Q: The target is the cell shape determination protein CcmA from Hyphomonas, and the binder is a 70-residue minibinder.

Target sequence: MAADKGRAAPPPAPSPAKPAAPAGPNNVIAAGCRVIGNMTLAGSLRLGGEILGDVHCQGALVVEATGKIKGRISAAEIVLAGSLIGEIAATRRMEVSAGGRAEGSIFAPSMRVEGNAVIDGDLLIAPERSPAHIERAKVLSVLTEAPGTTPTGAAG

Starting design: SSFLDFLRKKLKENGFLELVGIEPESYKAKREPGIVLIELFYDKGKKEFVFYISEDEFNEIKEEYERENQ

The predicted pose of the binder on its target:
């Protein structure tokens, strides 16, 4: 039998290698909660309540059937069973479940859409942005900038 | 037939778009510089699903289809 451990033991530091601090615990905003303002989260958000304003998650945004957001939204992944209105950007993928509603301008490099979902507005599915389409996608400025740094129109 | 079914299959296989419970019956494609606008029609023409993809992705899919149906 070949050696059962080609590189079984890396040279250890005096302390053992540790898992990185995780992308953070899931953040939860429950049904009945309403948030007005902008949020930037390093981890994930499970939303059953309502947010009026911009939401930027580095992880997953899971919008439950009772969840609602109106504003500019970005996350690595978006799973939508509730309602999103405004400028929506997923940097890796977006899924709109049955009963989910997304309205406005939507960007995702990968998308899954179930039959009872409602998508109303412009939808761009592109793993790489084309130069010619970037002008149509500038309304989705949440992918590139924090709110308030976009020069014109896209902040709007 | 054929190109619509192939397009849908390739979009799913490549991880770009998966439609569940949406069965397109026909389509229109409009080329613009760098992108292709695609309209899919379903539910006996009563509904449509509209999206853009990059022209490079569309061209690769179309070329593969043509190779298989030469």
């Amino acid at each position: 039998m070949a050696a059962d451990k080609g590189r079984a033991a890396p040279p250890p530091a005096p302390s053992p290698a540790k898992p990185a601090a995780p992308a953070g615990p899931n953040n939860v905003i429950a049904a009945g909660c309403r948030v007005i303002g902008n949020m930037t989260l390093a981890g994930s958000l499970r939303l059953g309540g309502e947010i009026l304003g911009d939401v930027h998650c580095q992880g997953a945004l899971v919008v439950e059937a009772t969840g609602k957001i109106k504003g500019r939204i970005s996350a690595a992944e978006i799973v939508l069973a509730g309602s999103l209105i405004g400028e929506i950007a997923a940097t890796r993928r977006m899924e709109v479940s049955a009963g989910g509603r997304a309205e406005g301008s939507i960007f995702a490099p990968s998308m899954r859409v179930e039959g009872n979902a409602v998508i109303d507005g412009d939808l761009l599915i592109a793993p790489e942005r084309s130069p010619a389409h970037i002008e149509r996608a500038k309304v989705l400025s949440v992918l590139t900038e924090a709110p308030g740094t976009t020069p014109t129109g896209a902040a709007g | 037939s054929s190109f619509l079914d192939f397009l849908r299959k390739k979009l799913k296989e490549n991880g770009f778009l998966e439609l569940v419970g949406i069965e397109p019956e026909s389509y229109k494609a409009k080329r613009e510089p760098g992108i292709v606008l695609i309209e899919l029609f379903y539910d006996k023409g009563k509904k449509e699903f509209v999206f853009y993809i990059s022209e490079d992705e569309f061209n690769e899919i179309k070329e593969e289809y043509e190779r298989e149906n030469q």

How does this design sit on the target?

A: Its structure, like every structure and outcome here, is computed rather than measured in a lab. Two binder strands pair with target strands through backbone hydrogen bonds. Binder Glu18 and Val20 in the first strand, with Phe16 in the preceding loop, bond along target Met111, Val113 and Gly115. In the fourth strand, binder Tyr52 bonds to target Leu123 and Ile125.

Binder Leu17, Leu19, Phe49 and Phe51 cover a hydrophobic surface formed by target Met111, Val113, Ile119, Leu123 and Ile125. Salt bridges join binder Glu18 to target Arg112, and binder Glu32 to target Arg136.

Q: What does E18K+E32M+E57R do?

A: This variant is a much poorer predicted binder than the start, and it has no reliable pose. Both glutamates that form salt bridges are replaced, as is Glu57, which grazes target Pro127 from the second helix. Lys18 would plausibly repel target Arg112, although the three mutations cannot be judged separately. The start remains the incumbent, meaning the best design so far.

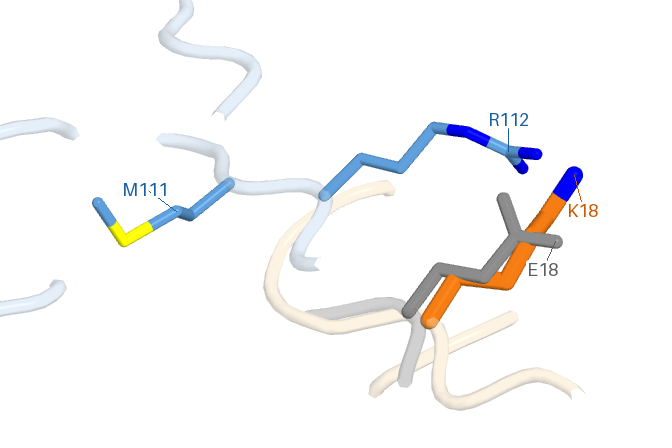
E18K overlaid on the earlier pose, with the old side chain gray, the new one orange, and target Met111 and Arg112 blue. In every panel, a dashed line is a polar contact in that particular model; a bond that most other predictions lack is treated as absent in the text.

Q: How about F16A+S54P?

A: The pair is computed to be highly favorable and becomes the incumbent. Ala16 gives up the phenylalanine's contact with target Pro127 but keeps the backbone bond to target Met111. In the fourth strand, Ser54 has no lasting contact, whereas Pro54 rests against target Ala126. A smaller loop residue may ease strand pairing, and proline may add useful packing, but neither mutation can take the credit alone.

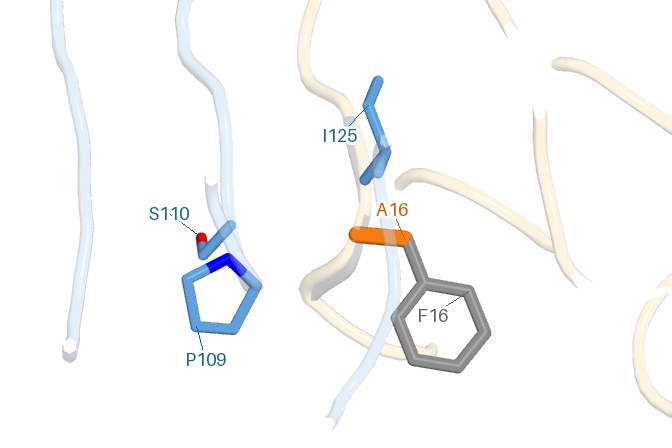
F16A in an overlay of both binders, with target Pro109, Ser110 and Ile125.

Q: And S2K+V20E?

A: That gives a far poorer predicted binder, which cannot be placed with confidence. Ser2, in the first helix, has no steady target contact. Val20 lies against target Arg112 and Glu114 while its backbone pairs with the target strand. V20E is therefore the likelier cause, since it replaces a good strand former with a negative charge near target Glu114.

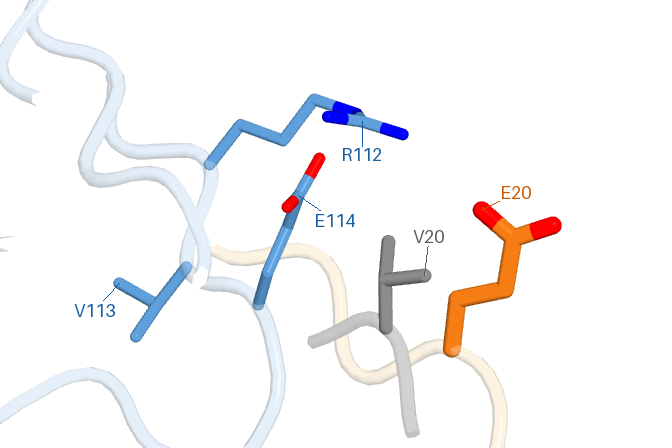
V20E overlaid on the earlier pose, beside target Arg112, Val113 and Glu114.

Q: What happens with L17H+L37I?

A: It is computed to be strongly unfavorable, and no dependable pose emerges. Leu17 packs against target Met111 and Ile125, a greasy site that probably suits a polar histidine ring badly. L37I is a conservative swap at a third-strand position without steady target contact, so it seems the lesser suspect.

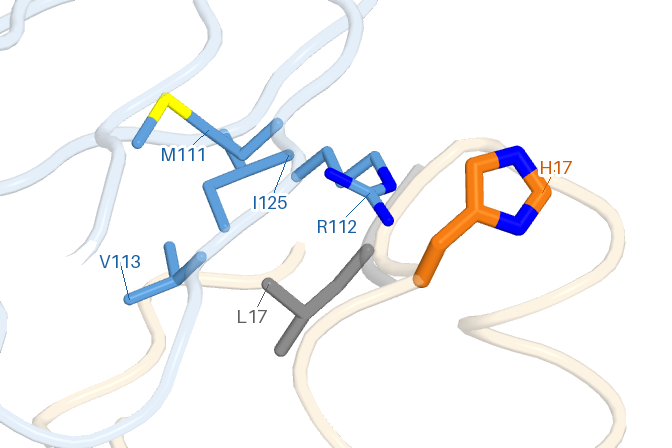
L17H overlaid on the earlier pose, with target Met111, Arg112, Val113 and Ile125.

Q: How does A16V+L19F fare?

A: It is a much poorer predicted binder, with an uncertain placement. In the incumbent, Ala16 bonds to target Met111 through its backbone, and Leu19 only brushes target Val113. Both mutations add bulk where the first strand meets the target, so crowding is a reasonable guess.

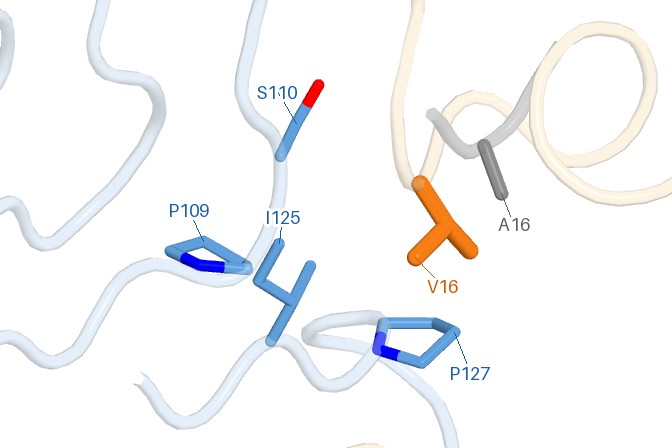
A16V with target Pro109, Ser110, Ile125 and Pro127.

Q: What about L17Q+E39R?

A: This combination is computed to be very unfavorable and yields no trustworthy pose. Glu39, in the third strand, makes no stable target contact. Glutamine at 17 offers a polar amide where leucine meets target Met111 and Ile125. Together with the histidine variant, this suggests that the position needs a hydrophobic side chain.

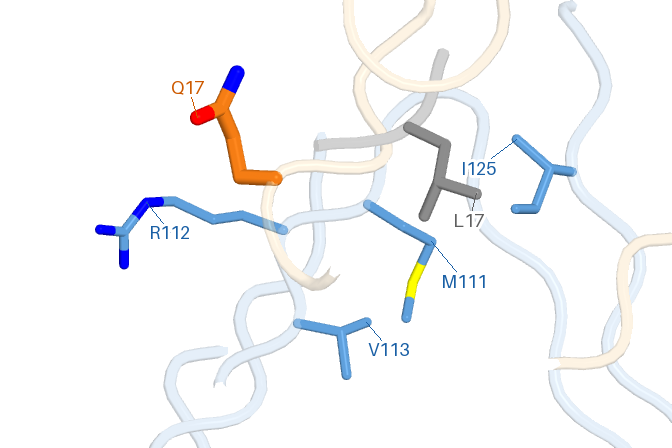
L17Q superposed on the earlier pose, near target Met111, Arg112, Val113 and Ile125.

Q: What does E18F do by itself?

A: It makes a far poorer predicted binder, with no convincing pose. Glu18 bonds to the backbone of target Met111 and Val113, while its side chain lies along target Arg112 and forms a salt bridge. Phenylalanine could in principle supply the backbone bonds, but it cannot pair with the charge, so the salt bridge appears important.

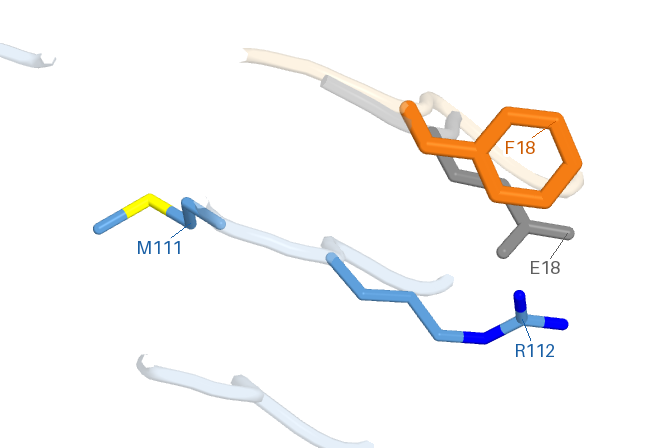
E18F beside target Met111 and Arg112.

Q: And G15R+I22K+E32L?

A: The trio is computed to be strongly unfavorable, leaving the pose unresolved. In the loops flanking the first strand, Gly15 makes a backbone hydrogen bond to target Ser110, and Ile22 leans on target Glu114 and Gly115. Second-strand Glu32 touches target Leu140 in the incumbent. Losing glycine's flexibility or isoleucine's packing could each matter, but the effects are entangled.

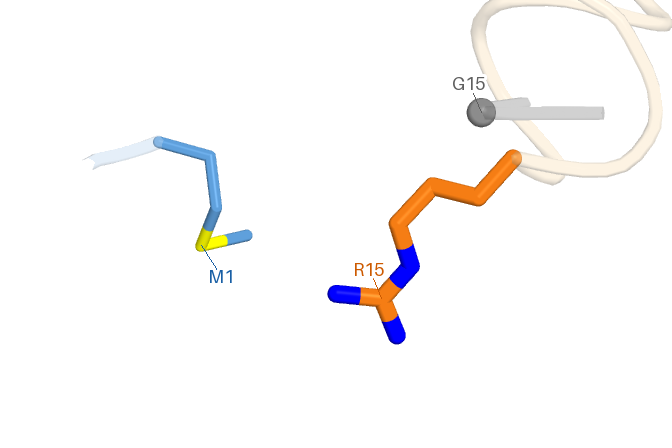
G15R shown with target Met1.

Q: How does L37E+K47E compare?

A: It is a poorer predicted binder than the incumbent. Position 37 has no steady target contact with either side chain. In the fourth strand, Lys47 lightly touches target Asn116, and Glu47 does not. Binder Ile35 also loses its packing against target His133, so part of the cost may be indirect.

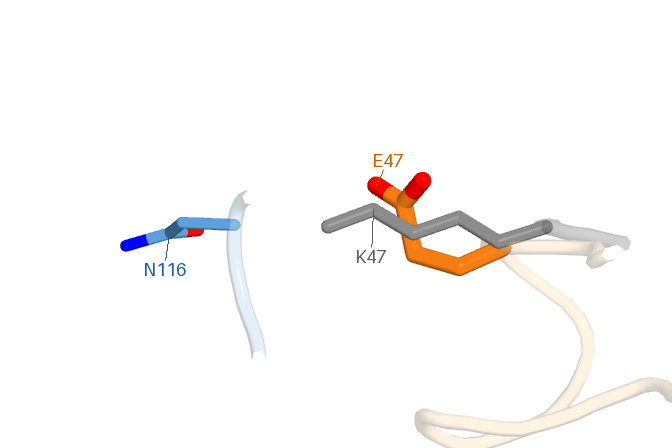
K47E next to target Asn116.

Q: What comes of I35L?

A: This mutation is computed to be favorable and joins F16A+S54P in the incumbent. Ile35, in the third strand, packs against target Leu124 and His133, while Leu35 only skims target Leu124, Ser130 and Ala132. The pose shifts, and binder Tyr52 stops packing against target Asp122. These lighter contacts do not explain the gain.

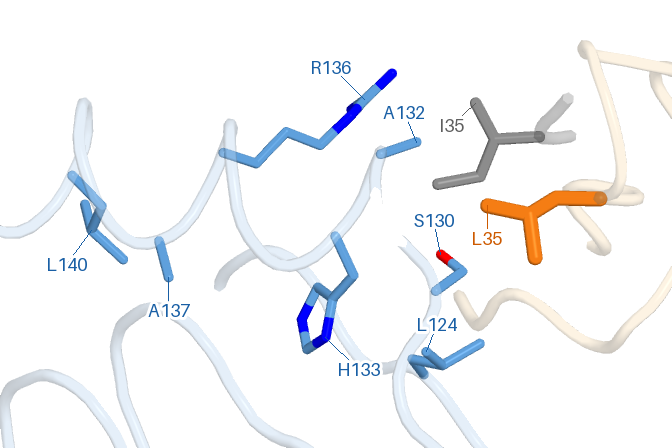
I35L among target Leu124, Ser130, Ala132, His133 and Arg136.

Q: What about I22T+F49L?

A: The variant is a much poorer predicted binder. Thr22 loses the contacts that isoleucine makes with target Glu114 and Gly115. In the fourth strand, Phe49 spans target Val113, Ile119 and Leu123, whereas the smaller Leu49 reaches only Ile119. Packing thins in two places, and this variant alone cannot say which matters more.

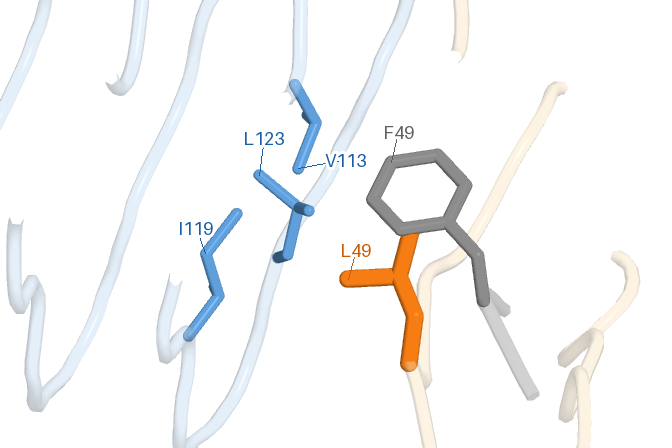
F49L facing target Val113, Ile119 and Leu123.

Q: And L37M+F49L+Y52R?

A: This is a better predicted binder, and all three mutations enter the incumbent. Tyr52 packs against target Leu124 and Arg136 and hydrogen-bonds to the latter. Arg52 keeps the Leu124 contact and the backbone pairing, and adds a salt bridge to target Asp122, although it sits near the like charge of Arg136. Met37 has no steady target contact, and Leu49 again reaches only target Ile119.

The salt bridge is a plausible source of the gain, though it is not isolated here. Since F49L is tolerated in this company, I22T looks more suspect in the previous variant.

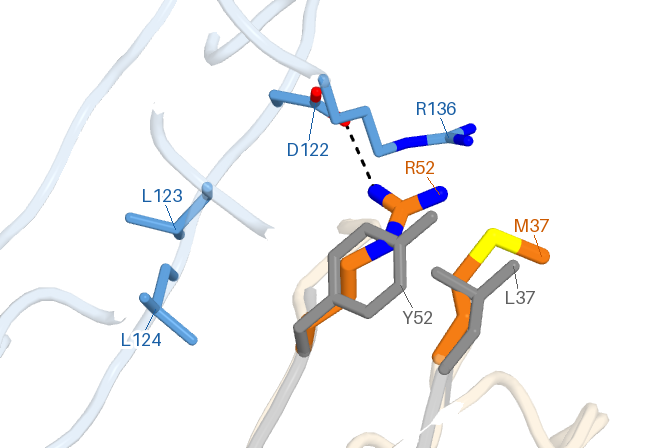
Y52R+L37M with target Asp122, Leu123, Leu124 and Arg136.

Q: What does L49V do?

A: It is computed to be highly unfavorable. Leu49 touches target Ile119, but Val49 has no lasting target contact, and new packing between binder Leu35 and target Leu124 does not compensate. Valine is still hydrophobic, so the likely problem is reach: phenylalanine and leucine both extend far enough to meet Ile119.

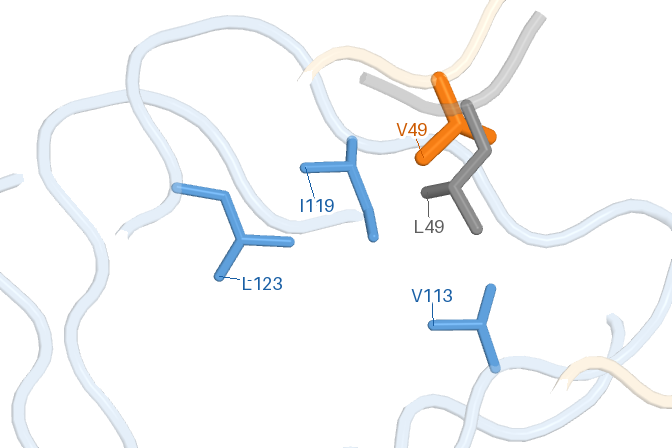
L49V opposite target Val113, Ile119 and Leu123.

Q: How does F51H+R52K turn out?

A: The result is a far poorer predicted binder without a reliable pose. Phe51 covers target Leu123 and Ile125, a nonpolar patch that histidine probably suits less well. Lysine keeps the charge of Arg52 but lacks the flat guanidinium group that engages target Asp122. Either change could unsettle the fourth strand's pairing.

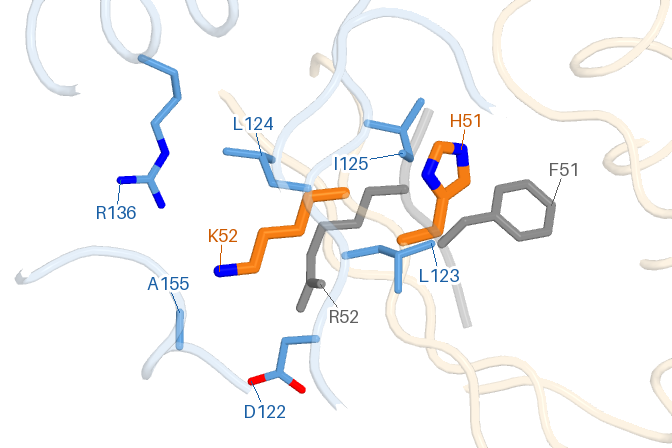
F51H+R52K with target Asp122, Leu123, Leu124, Ile125 and Arg136.

Q: What about A16D+K47E?

A: Together they are computed to be very unfavorable. Asp16 keeps the backbone bond to target Met111 and now presses against target Ile125, putting a charge on a hydrophobic side chain. Glu47 loses the hydrogen bond that Lys47 makes to target Asn116 in the incumbent. Both changes plausibly cost something, though neither variant containing K47E isolates it.

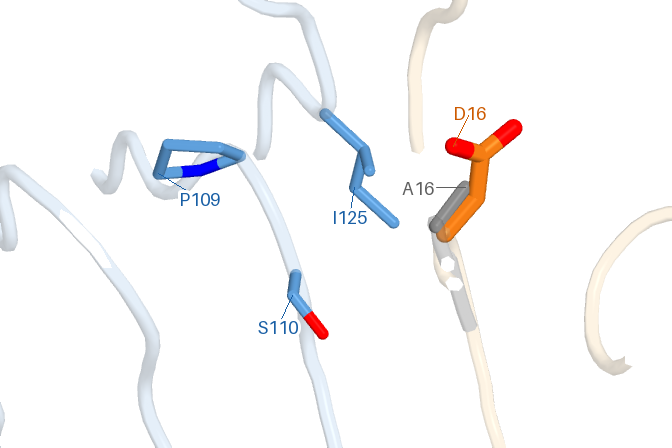
A16D near target Pro109, Ser110 and Ile125.

Q: And V20E on its own?

A: It is a much poorer predicted binder. Glu20 retains valine's backbone bonds to target Val113 and Gly115 and even gains a salt bridge to target Arg112. However, it also lies against the negative charge of target Glu114. That repulsion, perhaps with glutamate's weaker preference for strands, seems to outweigh the new bridge, which also fits the S2K+V20E result.

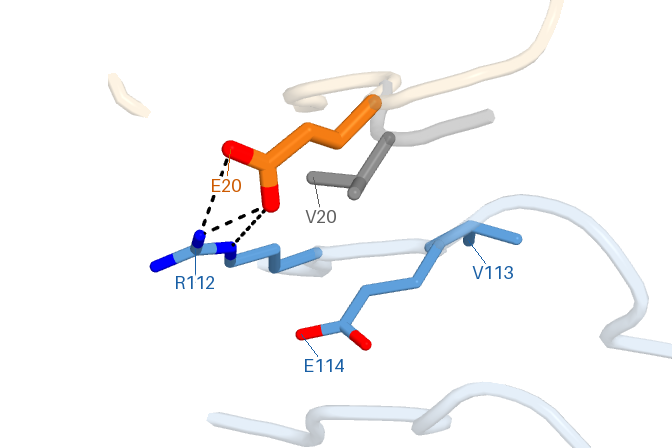
V20E alongside target Arg112, Val113 and Glu114.

Q: What happens with R52E?

A: The charge reversal is computed to be strongly unfavorable. Glu52 still bonds to the backbone of target Leu123 and Ile125 and rests on Leu124, but the salt bridge to target Asp122 is gone and the pose moves. Nearby target Arg136 might seem to invite an acid, yet complementing Asp122 appears to matter more.

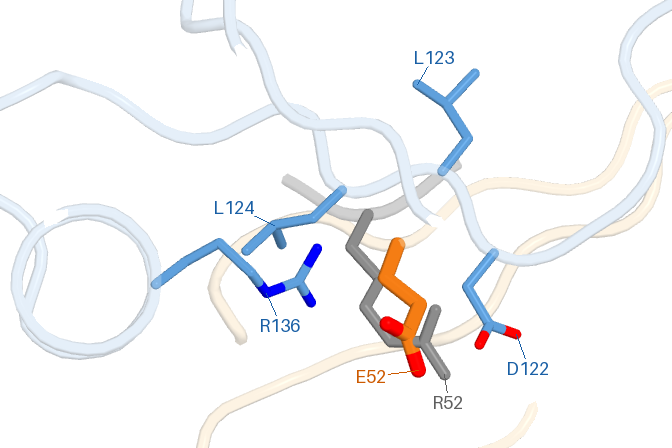
R52E with target Asp122, Leu123, Leu124 and Arg136.

Q: How about L17G+E32G?

A: That variant is a far poorer predicted binder, and its position on the target is uncertain. Gly17 has no side chain to cover target Met111 and Ile125, while Glu32 has only a glancing contact with target Arg136 to lose. The missing leucine is the likelier cause, although glycines may also destabilize both strands.

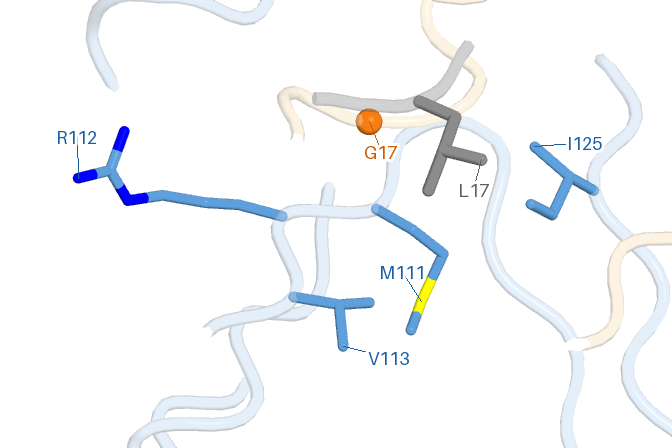
L17G overlaid on the earlier pose, with target Met111, Arg112, Val113 and Ile125.

Q: What does R52V do?

A: It is computed to be very unfavorable, with no dependable pose. Valine cannot reproduce arginine's salt bridge to target Asp122 and has less length to lay across target Leu124. Being a good strand former is apparently not enough at this position.

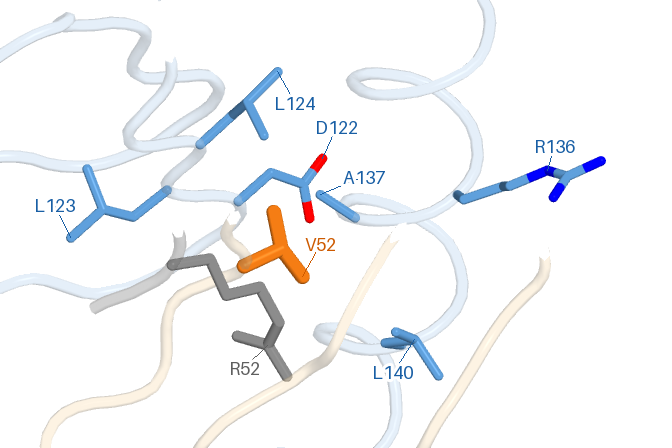
R52V amid target Asp122, Leu123, Leu124 and Arg136.

Q: Which design ranks best overall?

A: The incumbent carrying F16A+I35L+L37M+F49L+Y52R+S54P is a far better predicted binder than the start, and its interface is modelled with confidence.

Its sequence is: SSFLDFLRKKLKENGALELVGIEPESYKAKREPGLVMIELFYDKGKKELVFRIPEDEFNEIKEEYERENQ

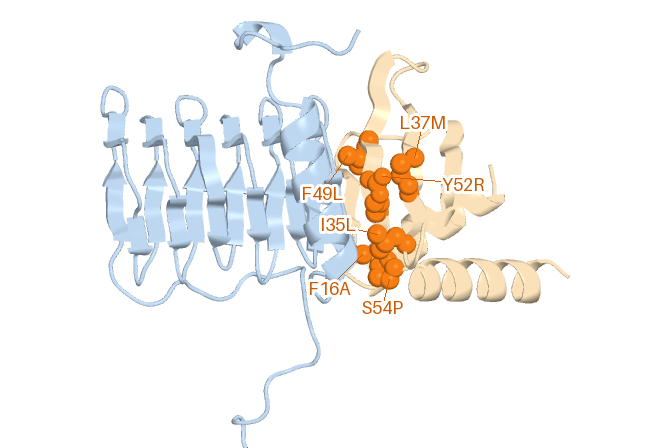
The whole final complex, with the target pale blue, the binder pale orange, and side chains that differ from the start as orange spheres.

Q: What does this target want from a binder?

A: The predictions favor backbone pairing along two target segments: binder positions 16, 18 and 20 with target Met111 to Gly115, and binder position 52 with target Leu123 and Ile125. They also favor hydrophobic cover, with binder Leu17 on target Met111 and Ile125, binder Phe51 on target Leu123 and Ile125, and a side chain at 49 long enough to reach target Ile119.

Single mutations support glutamate at binder position 18 opposite target Arg112, arginine at 52 opposite target Asp122, valine at 20 and, for unclear reasons, leucine at 35. Support for binder Gly15, Ala16, Ile22, Lys47 and Pro54 comes only from combined mutations, as it does for Leu17 and Phe51, so it is less certain.

The predictions argue against polar residues or glycine at 17, histidine at 51, added bulk around 16 and 19, and a short side chain at 49. They also disfavor giving up the salt bridge at 18 or 52, and placing an acid at 20 or 52, where the target already presents one.